# An antibody Fv against the putative polyketide synthase PksL

A histidine on a loop of the target, the putative polyketide synthase PksL from Streptomyces, offered its ring for both packing and hydrogen bonding. The same site held a hydrophobic patch and a run of acidic residues. All structures and outcomes here were computed by evaluating modelled complexes, and none was measured.

Target: MSGTAQGVTPQEITPEAVENWLVEQIAQRTLLPPATVSVHLCFDEFDIDSADSLVITTALAHWLGFEVDPRALVRYPTIRSLAGHLAGLRRQVTTGGIPVHG

Starting Fv: VH: QVQLVQSGAEVKKPGASVKVSCKASGYNFGTGPISWVRQAPGQGIEWMGWIDGDDDETNYAQKVQGRVTMTTDRSTSTAYMDLRSLRSDDTAVYYCARSVIEFQFPGGPITSEFVWGQGTTVTVSS VL: DVVMTQSPLSLPVTLGQPASISCRSSQSLVPLKKHQRRNWFQQRPGQSPRRLIYKVSKRLSGVPDRFSGSGSGTDFTLKISRVEAEDVGFYYCMQSQGEPRTFGGGTKVEIK

This is the structural model for those sequences.
Amino acid sequence: MSGTAQGVTPQEITPEAVENWLVEQIAQRTLLPPATVSVHLCFDEFDIDSADSLVITTALAHWLGFEVDPRALVRYPTIRSLAGHLAGLRRQVTTGGIPVHG
Amino acid sequence: QVQLVQSGAEVKKPGASVKVSCKASGYNFGTGPISWVRQAPGQGIEWMGWIDGDDDETNYAQKVQGRVTMTTDRSTSTAYMDLRSLRSDDTAVYYCARSVIEFQFPGGPITSEFVWGQGTTVTVSS
Amino acid sequence: DVVMTQSPLSLPVTLGQPASISCRSSQSLVPLKKHQRRNWFQQRPGQSPRRLIYKVSKRLSGVPDRFSGSGSGTDFTLKISRVEAEDVGFYYCMQSQGEPRTFGGGTKVEIK
């Protein structure tokens, strides 16, 4: 499981899992080795265009089970910050559907 | 709008330390790195490093490695740069800065603007 | 560290005439796709720097079209097609491809 975002089951999606998935997507679209993709680099520094962004956010929405607002890239401008935010939203969505006492 | 407001000017003697603050507003503090740069009189701009407020990860330029510590305080939305063992060639204006991502139009390409603090003059003299 | 060398260091220009500033990096910062992360900053007297150009040739919003960037490999150029009085100040190239990010030594543009 660790080291690849694709194939992660819907039970638990950790910040690390989202982070690794994003690294792989960025590496693939920019033709960089994954090890060189910095999670601290702002998204505009990567050589990705709006079509890439749309594909990535659409795939994220499918995987995470909720719509991803593209403006989240403004509020969470790095892979590290976006991954943490999205994993947190995923937990809220999953926990909100499961009663605490039930 | 993102704003970065820095602490006031400092005069120090060689061997002392200085801690410059950078108070941020207009965004979710700690999301993405804050960079620190300096500009000595009559010289170009020198990048010193960054701290990512998400996880306090730092990256320091080799030239200042070992003498600089960058930290954040989320409760006050403030970043700090502490430079130790000051030398006369550390005399400079120090800036904090960060990128602010923008969409050029809805669904369009992303760009960034580099938002700077107003600068903090540090003078190191005997 | 990647060294960025600018020339000239001082550039006196006549109003309305073109200006050209060169920047050379000590190593090629390929092999990213087709983009090199080369930036140009303007610092007017008494002001903080502002970015004019990113990714070699792309202007930020609000930057006049008289500013253009070009180059590849290790050699990069900022051009001002018609210098105006407000263009006086220092200009810096910067690479953000590798860590640490590094700036050129600057070019002072002034009206002669």
């Amino acid at each position: 499981m660790s080291g690849t975002a694709q194939g992660v089951t819907p039970q638990e999606i950790t910040p690390e899992a989202v982070e690794n998935w994003l690294v792989e997507q960025i590496a693939q679209r920019t033709l960089l080795p994954p090890a060189t993709v910095s999670v601290h680099l702002c998204f505009d520094e990567f050589d990705i265009d709006s079509a890439d962004s749309l594909v990535i956010t659409t795939a994220l929405a499918h995987w995470l089970g909720f719509e991803v607002d593209p403006r989240a890239l403004v509020r969470y401008p790095t892979i590290r910050s976006l991954a943490g935010h999205l994993a947190g939203l995923r937990r809220q969505v999953t926990t909100g559907g499961i009663p605490v006492h039930g | 709008q993102v704003q970065l407001v820095q602490s006031g000017a400092e005069v120090k003697k060689p061997g002392a330390s200085v801690k410059v603050s950078c108070k941020a507003s207009g965004y979710n503090f700690g999301t993405g790195p804050i960079s620190w740069v300096r500009q000595a009189p009559g010289q170009g701009i020198e990048w010193m490093g960054w701290i990512d407020g998400d996880d306090d990860e730092t990256n320091y330029a080799q030239k200042v490695q070992g003498r600089v510590t960058m930290t954040t305080d989320r409760s006050t939305s403030t970043a700090y740069m502490d430079l130790r063992s000051l030398r006369s060639d550390d005399t400079a204006v120090y800036y904090c800065a960060r990128s602010v991502i923008e969409f050029q139009f809805p669904g369009g390409p992303i760009t960034s603007e580099f938002v700077w603090g107003q600068g903090t003059t540090v003078t190191v003299s005997s | 560290d990647v060294v960025m060398t600018q020339s000239p260091l001082s550039l006196p220009v006549t109003l309305g005439q073109p200006a050209s500033i060169s920047c050379r990096s000590s190593q090629s910062l390929v092999p990213l796709k087709k983009h090199q992360r080369r930036n140009w900053f303007q610092q007017r007297p008494g002001q903080s720097p502002r970015r004019l150009i990113y990714k070699v040739s792309k202007r930020l919003s609000g930057v006049p079209d008289r500013f253009s960037g070009s180059g590849s490999g290790t050699d990069f150029t900022l051009k001002i097609s018609r210098v105006e009085a407000e263009d006086v100040g220092f200009y810096y190239c910067m690479q953000s491809q590798g860590e640490p990010r590094t700036f050129g030594g600057g070019t002072k543009v002034e009206i002669k």

Residues were numbered sequentially along each chain, without an antibody numbering scheme. Each variant was built on, and compared with, the best design so far.

## The hydrophobic patch and the histidine loop

The interface after heavy-chain D56G+I101V was predicted to be less stable. In CDR-H3, I101 had rested on target C42, F43, V74 and P77, whereas the shorter valine reached only C42 and P77. Position 56 made no lasting contact in either form. Underfilling the patch was the likely cost, although the mutations were not separated.

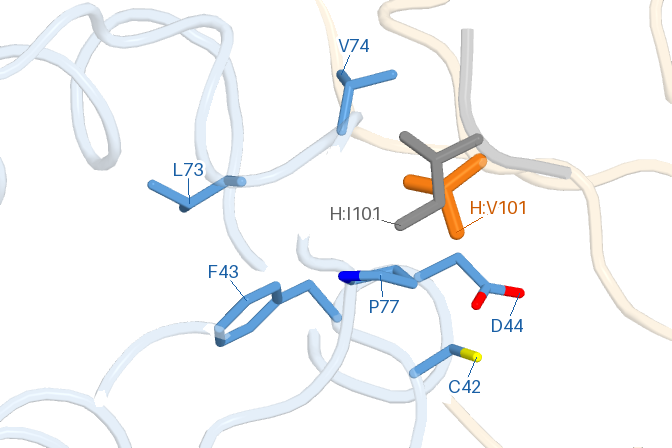
Heavy-chain I101V is shown with target C42, F43, V74 and P77, the old side chain in gray, the new in orange and the target's residues in blue. The close-ups each come from a single predicted structure, whose polar contacts are dashed; a bond that most other predictions lack is treated as absent in the text.

With heavy-chain D52T, the target was expected to find the Fv a looser partner. This CDR-H2 aspartate had lain against the target's histidine, H40, and hydrogen-bonded to it, but threonine only grazed the ring. Heavy-chain D54 also lost contact with target R80 and S81. A carboxylate probably suited the imidazole better than a short, branched alcohol did.

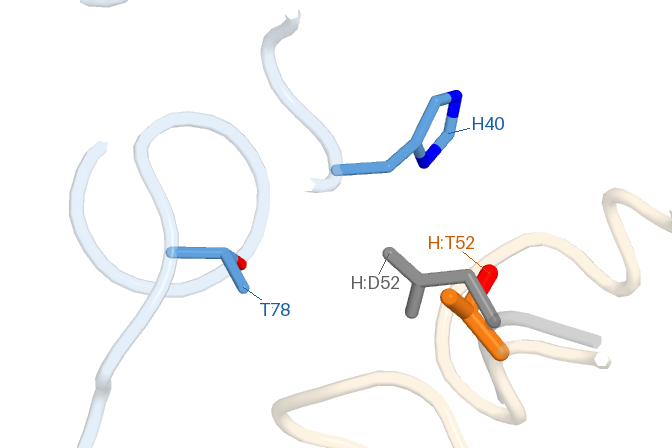
Heavy-chain D52T is shown with target H40 and T78.

The variant carrying heavy-chain D52E and light-chain L32V was judged far worse in predicted binding, and could not be placed reliably on the target. Glutamate kept the charge facing target H40 but added a carbon, while valine shortened a CDR-L1 side chain that had leaned on the target's own L32. Either change could have been responsible.

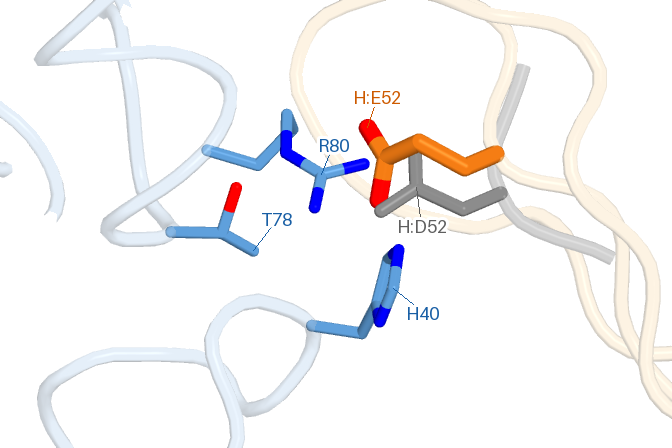
Heavy-chain D52E is shown with target H40, T78 and R80.

Heavy-chain D54S left the modelled interface about as stable as before and was not retained. Aspartate had lain against target R80 and S81, while serine merely brushed R80. Heavy-chain E57 gained a hydrogen bond to target H40, which may have offset the loss.

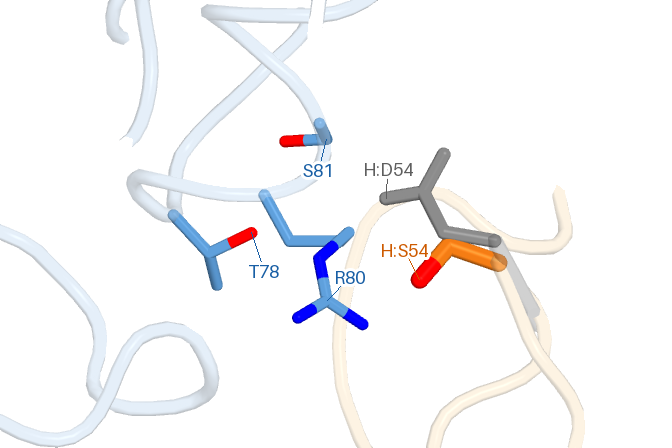
Heavy-chain D54S is shown with target T78, R80 and S81.

## Where CDR-H1 and CDR-H3 met the target

Heavy-chain N28S was expected to give the target a looser partner. The CDR-H1 asparagine had only skimmed target Y76, and serine skimmed R75 instead. Further away, heavy-chain D54 lost target R80 and heavy-chain I101 lost target V74, suggesting a small shift of the whole Fv.

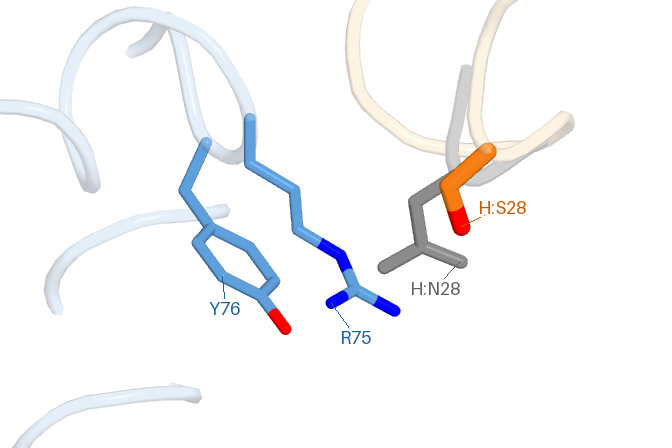
Heavy-chain N28S is shown with target R75 and Y76.

The heavy-chain P33F variant was rated far worse in computed binding, with no dependable bound arrangement. Proline had sat just within reach of target H40 and T78. A phenyl ring may have been too large for that space, or CDR-H1 may have relied on proline's rigidity.

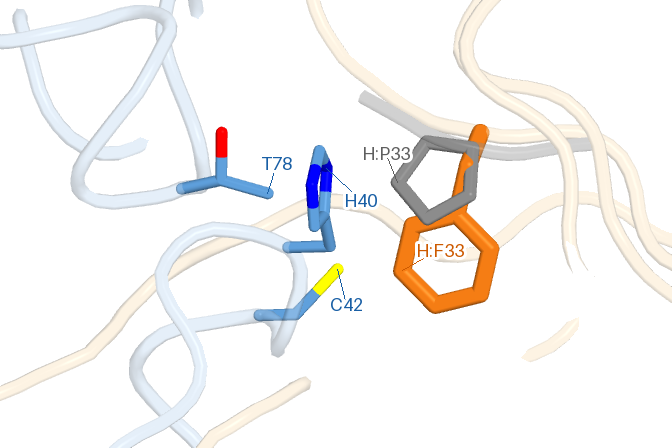
Heavy-chain P33F, laid onto the earlier design's pose, is shown with target H40, C42 and T78.

The interface after heavy-chain I110Y was modelled as less stable. Isoleucine had touched target F43 and D44, but tyrosine kept only D44, and heavy-chain I101 lost target F43 and V74. The larger ring apparently disturbed CDR-H3's fit over the hydrophobic patch, which a new hydrogen bond from heavy-chain E57 to target H40 did not repay.

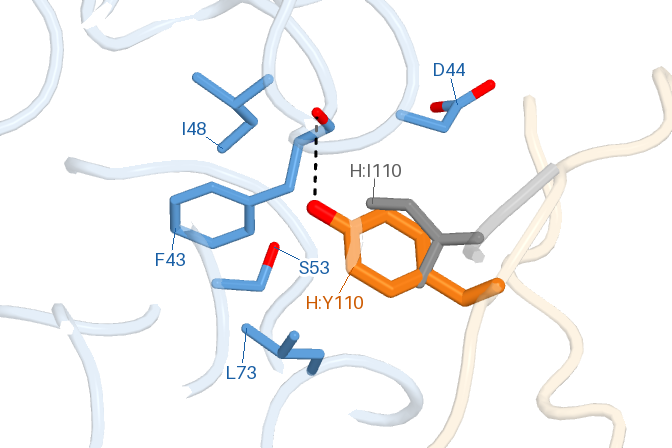
Heavy-chain I110Y is shown with target F43, D44 and I48.

Heavy-chain T31D was predicted to make the Fv a much looser partner, and its position on the target became uncertain. Threonine had hydrogen-bonded to the backbone of target R75 while nestling against Y76 and S81. Aspartate lacked both the hydroxyl donor and the methyl group, and may have set a negative charge against a backbone carbonyl.

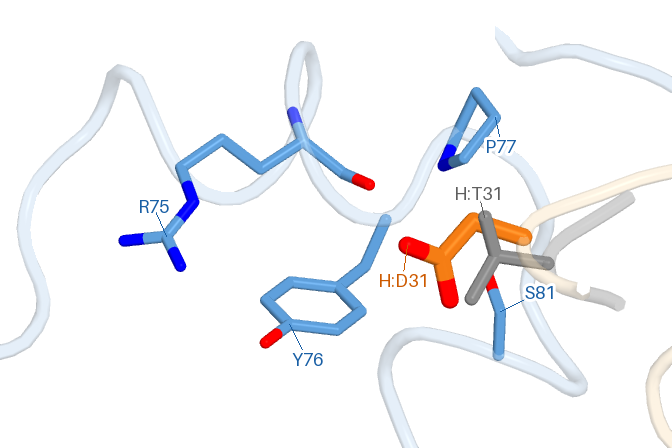
Heavy-chain T31D is shown with target R75, Y76, P77 and S81.

The heavy-chain I101K+G107A variant was also judged far worse in predicted binding, and no convincing complex emerged. Lysine brought a charge to the position that had covered target C42, F43, V74 and P77, plausibly a costly place to shed water. However, alanine replaced a glycine near target S50 and could have strained the loop, so the cause remained unassigned.

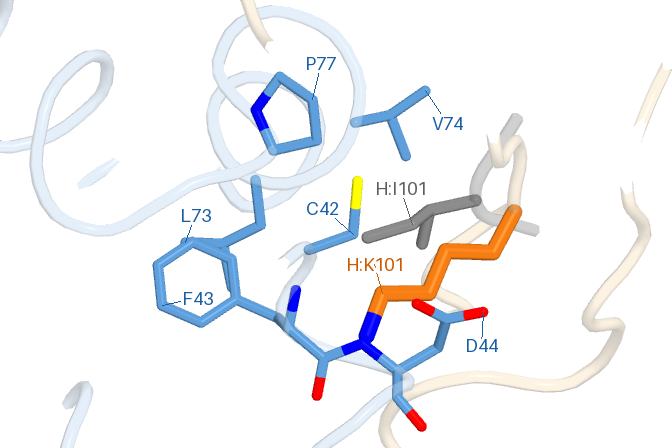
Heavy-chain I101K is shown with target C42, F43, V74 and P77.

The computed interface after heavy-chain G108N was less stable. Both residues made only glancing contact with target S50, but heavy-chain F103 came away from target V74. Glycine may have allowed a backbone shape that kept this phenyl ring seated.

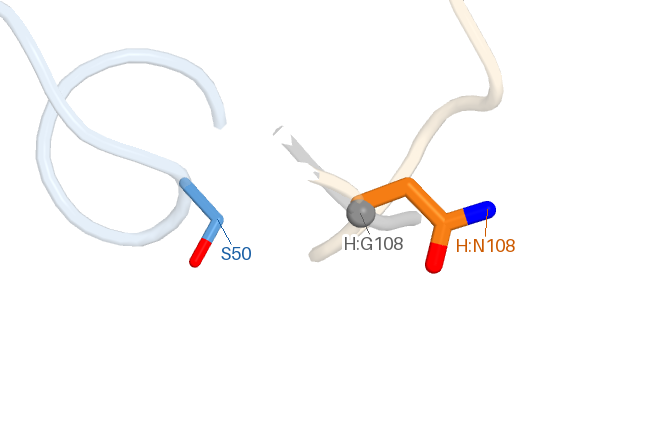
Heavy-chain G108N is shown with target S50.

With heavy-chain P109S, the target was expected to find a far looser partner, one the modelling could not position with confidence. Proline had scarcely reached target S50, so direct contacts did not explain the drop. An altered CDR-H3 conformation was one possibility.

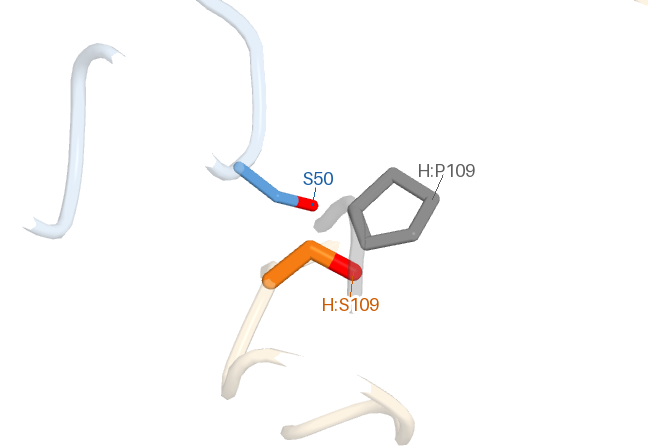
Heavy-chain P109S is shown with target S50.

The heavy-chain I101L variant was judged better in predicted binding and was carried forward. Leucine kept target C42, V74 and P77 and exchanged F43 for D44, while heavy-chain S112 stopped packing against target D44. Together with the valine and lysine variants, this suggested that the patch preferred a nonpolar side chain of this size. Leucine's more distant branch point may have fitted better, though the contacts showed no clear gain.

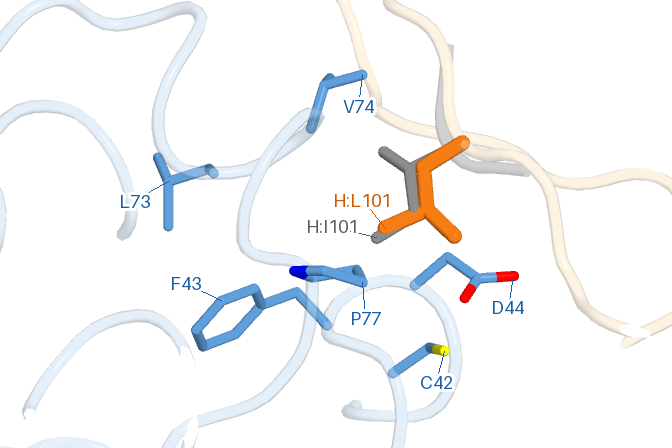
Heavy-chain I101L is shown with target C42, F43, D44, V74 and P77.

## CDR-L3 and the neighbouring CDR-H3 loop

The interface after light-chain E99L was predicted to be less stable. The CDR-L3 glutamate had held no persistent contact, and leucine only brushed target S38 and L41, apparently finding little nonpolar surface to bury. The backbone of heavy-chain G108 also lost a hydrogen bond to target S50, present in the best design so far.

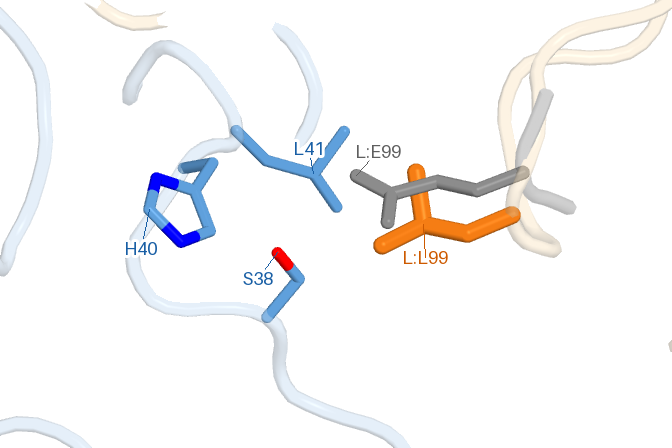
Light-chain E99L is shown with target S38, H40 and L41.

Light-chain P100S was expected to give the target a tighter partner, and joined heavy-chain I101L in the best design so far. Neither proline nor serine engaged the target steadily. Yet heavy-chain F103 gained packing against target S50 and S53, and heavy-chain F105 against S50, while light-chain K33 lost target L31. The benefit seemed indirect: a more pliable CDR-L3 may have let CDR-H3 settle onto this helix.

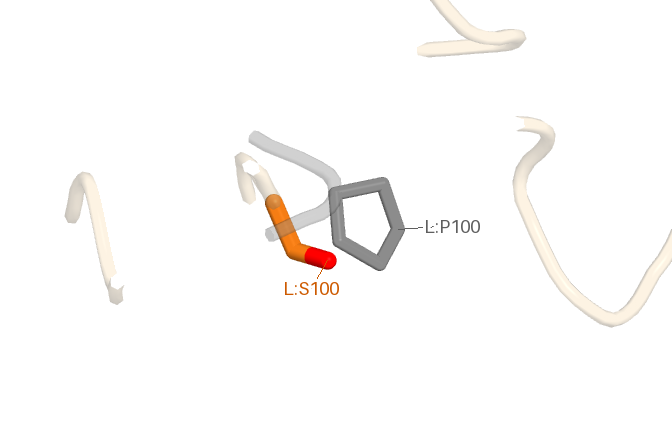
Light-chain P100S is shown, with no target residue close enough to be drawn.

The heavy-chain P109Q+T111E variant was rated better in computed binding, and both mutations were kept. In the best design so far, P109 had come to rest on target F43 and I48, and T111 had hydrogen-bonded to target D44 through its backbone and side chain. Glutamine made no lasting contact and glutamate only grazed D44, but heavy-chain E102 gained a salt bridge to target R71. A rearranged loop may have outweighed the local losses, although neither mutation could be credited alone. Proline was thus replaceable in this setting, despite the earlier serine result.

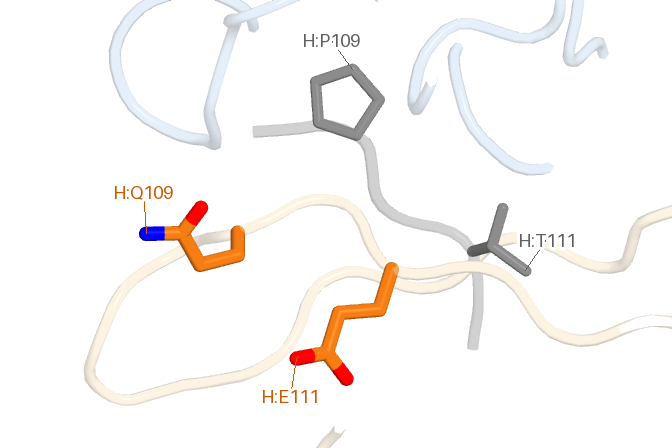
Heavy-chain P109Q+T111E is shown with the old binder laid onto the new pose and no target residue close enough to be drawn.

## The interface as a whole

The best design overall combined heavy-chain I101L+P109Q+T111E with light-chain P100S. It was predicted to bind far better than the starting Fv, through a confidently modelled interface.

Final Fv: VH: QVQLVQSGAEVKKPGASVKVSCKASGYNFGTGPISWVRQAPGQGIEWMGWIDGDDDETNYAQKVQGRVTMTTDRSTSTAYMDLRSLRSDDTAVYYCARSVLEFQFPGGQIESEFVWGQGTTVTVSS VL: DVVMTQSPLSLPVTLGQPASISCRSSQSLVPLKKHQRRNWFQQRPGQSPRRLIYKVSKRLSGVPDRFSGSGSGTDFTLKISRVEAEDVGFYYCMQSQGESRTFGGGTKVEIK

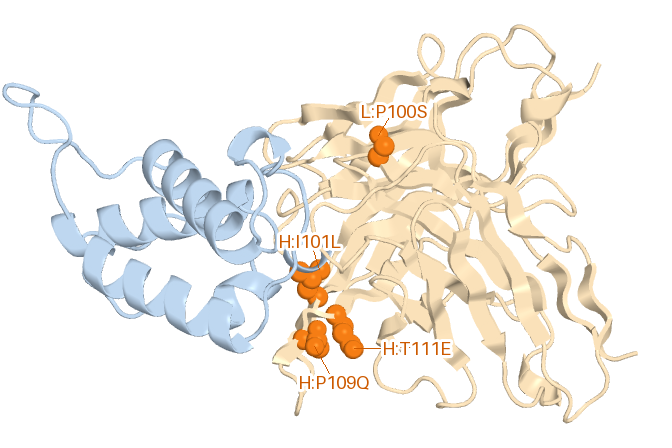
The whole final complex is shown with the target in pale blue, the binder in pale orange and the side chains that differ from the start as orange spheres.

The predictions favored aliphatic side chains over the target's hydrophobic patch: heavy-chain L101 on C42, F43, V74 and P77, and heavy-chain I110 on F43 and I48. Beside them, the rings of heavy-chain F103 and F105 covered the helix at target S50. Target H40 was best served by the short carboxylate of heavy-chain D52, and target Y76 and S81 by the small, neutral heavy-chain T31.

Complementary charges completed the modelled interface, although these pairs were not probed by mutation. Heavy-chain D55 and E102 met target R80 and R71, light-chain R37 and R101 met target E45, and light-chain K33 and K55 met target D47.

The predictions disfavored aromatic bulk at heavy-chain 33 and 110, aspartate at 31, threonine at 52, serine at 28 or, alone, at 109, and asparagine in place of G108, as well as leucine at light-chain 99. Paired mutations also cautioned against a smaller or charged residue at heavy-chain 101. Positions with little direct contact deserved care too, probably because they shaped how CDR-H3 presented its side chains to the target.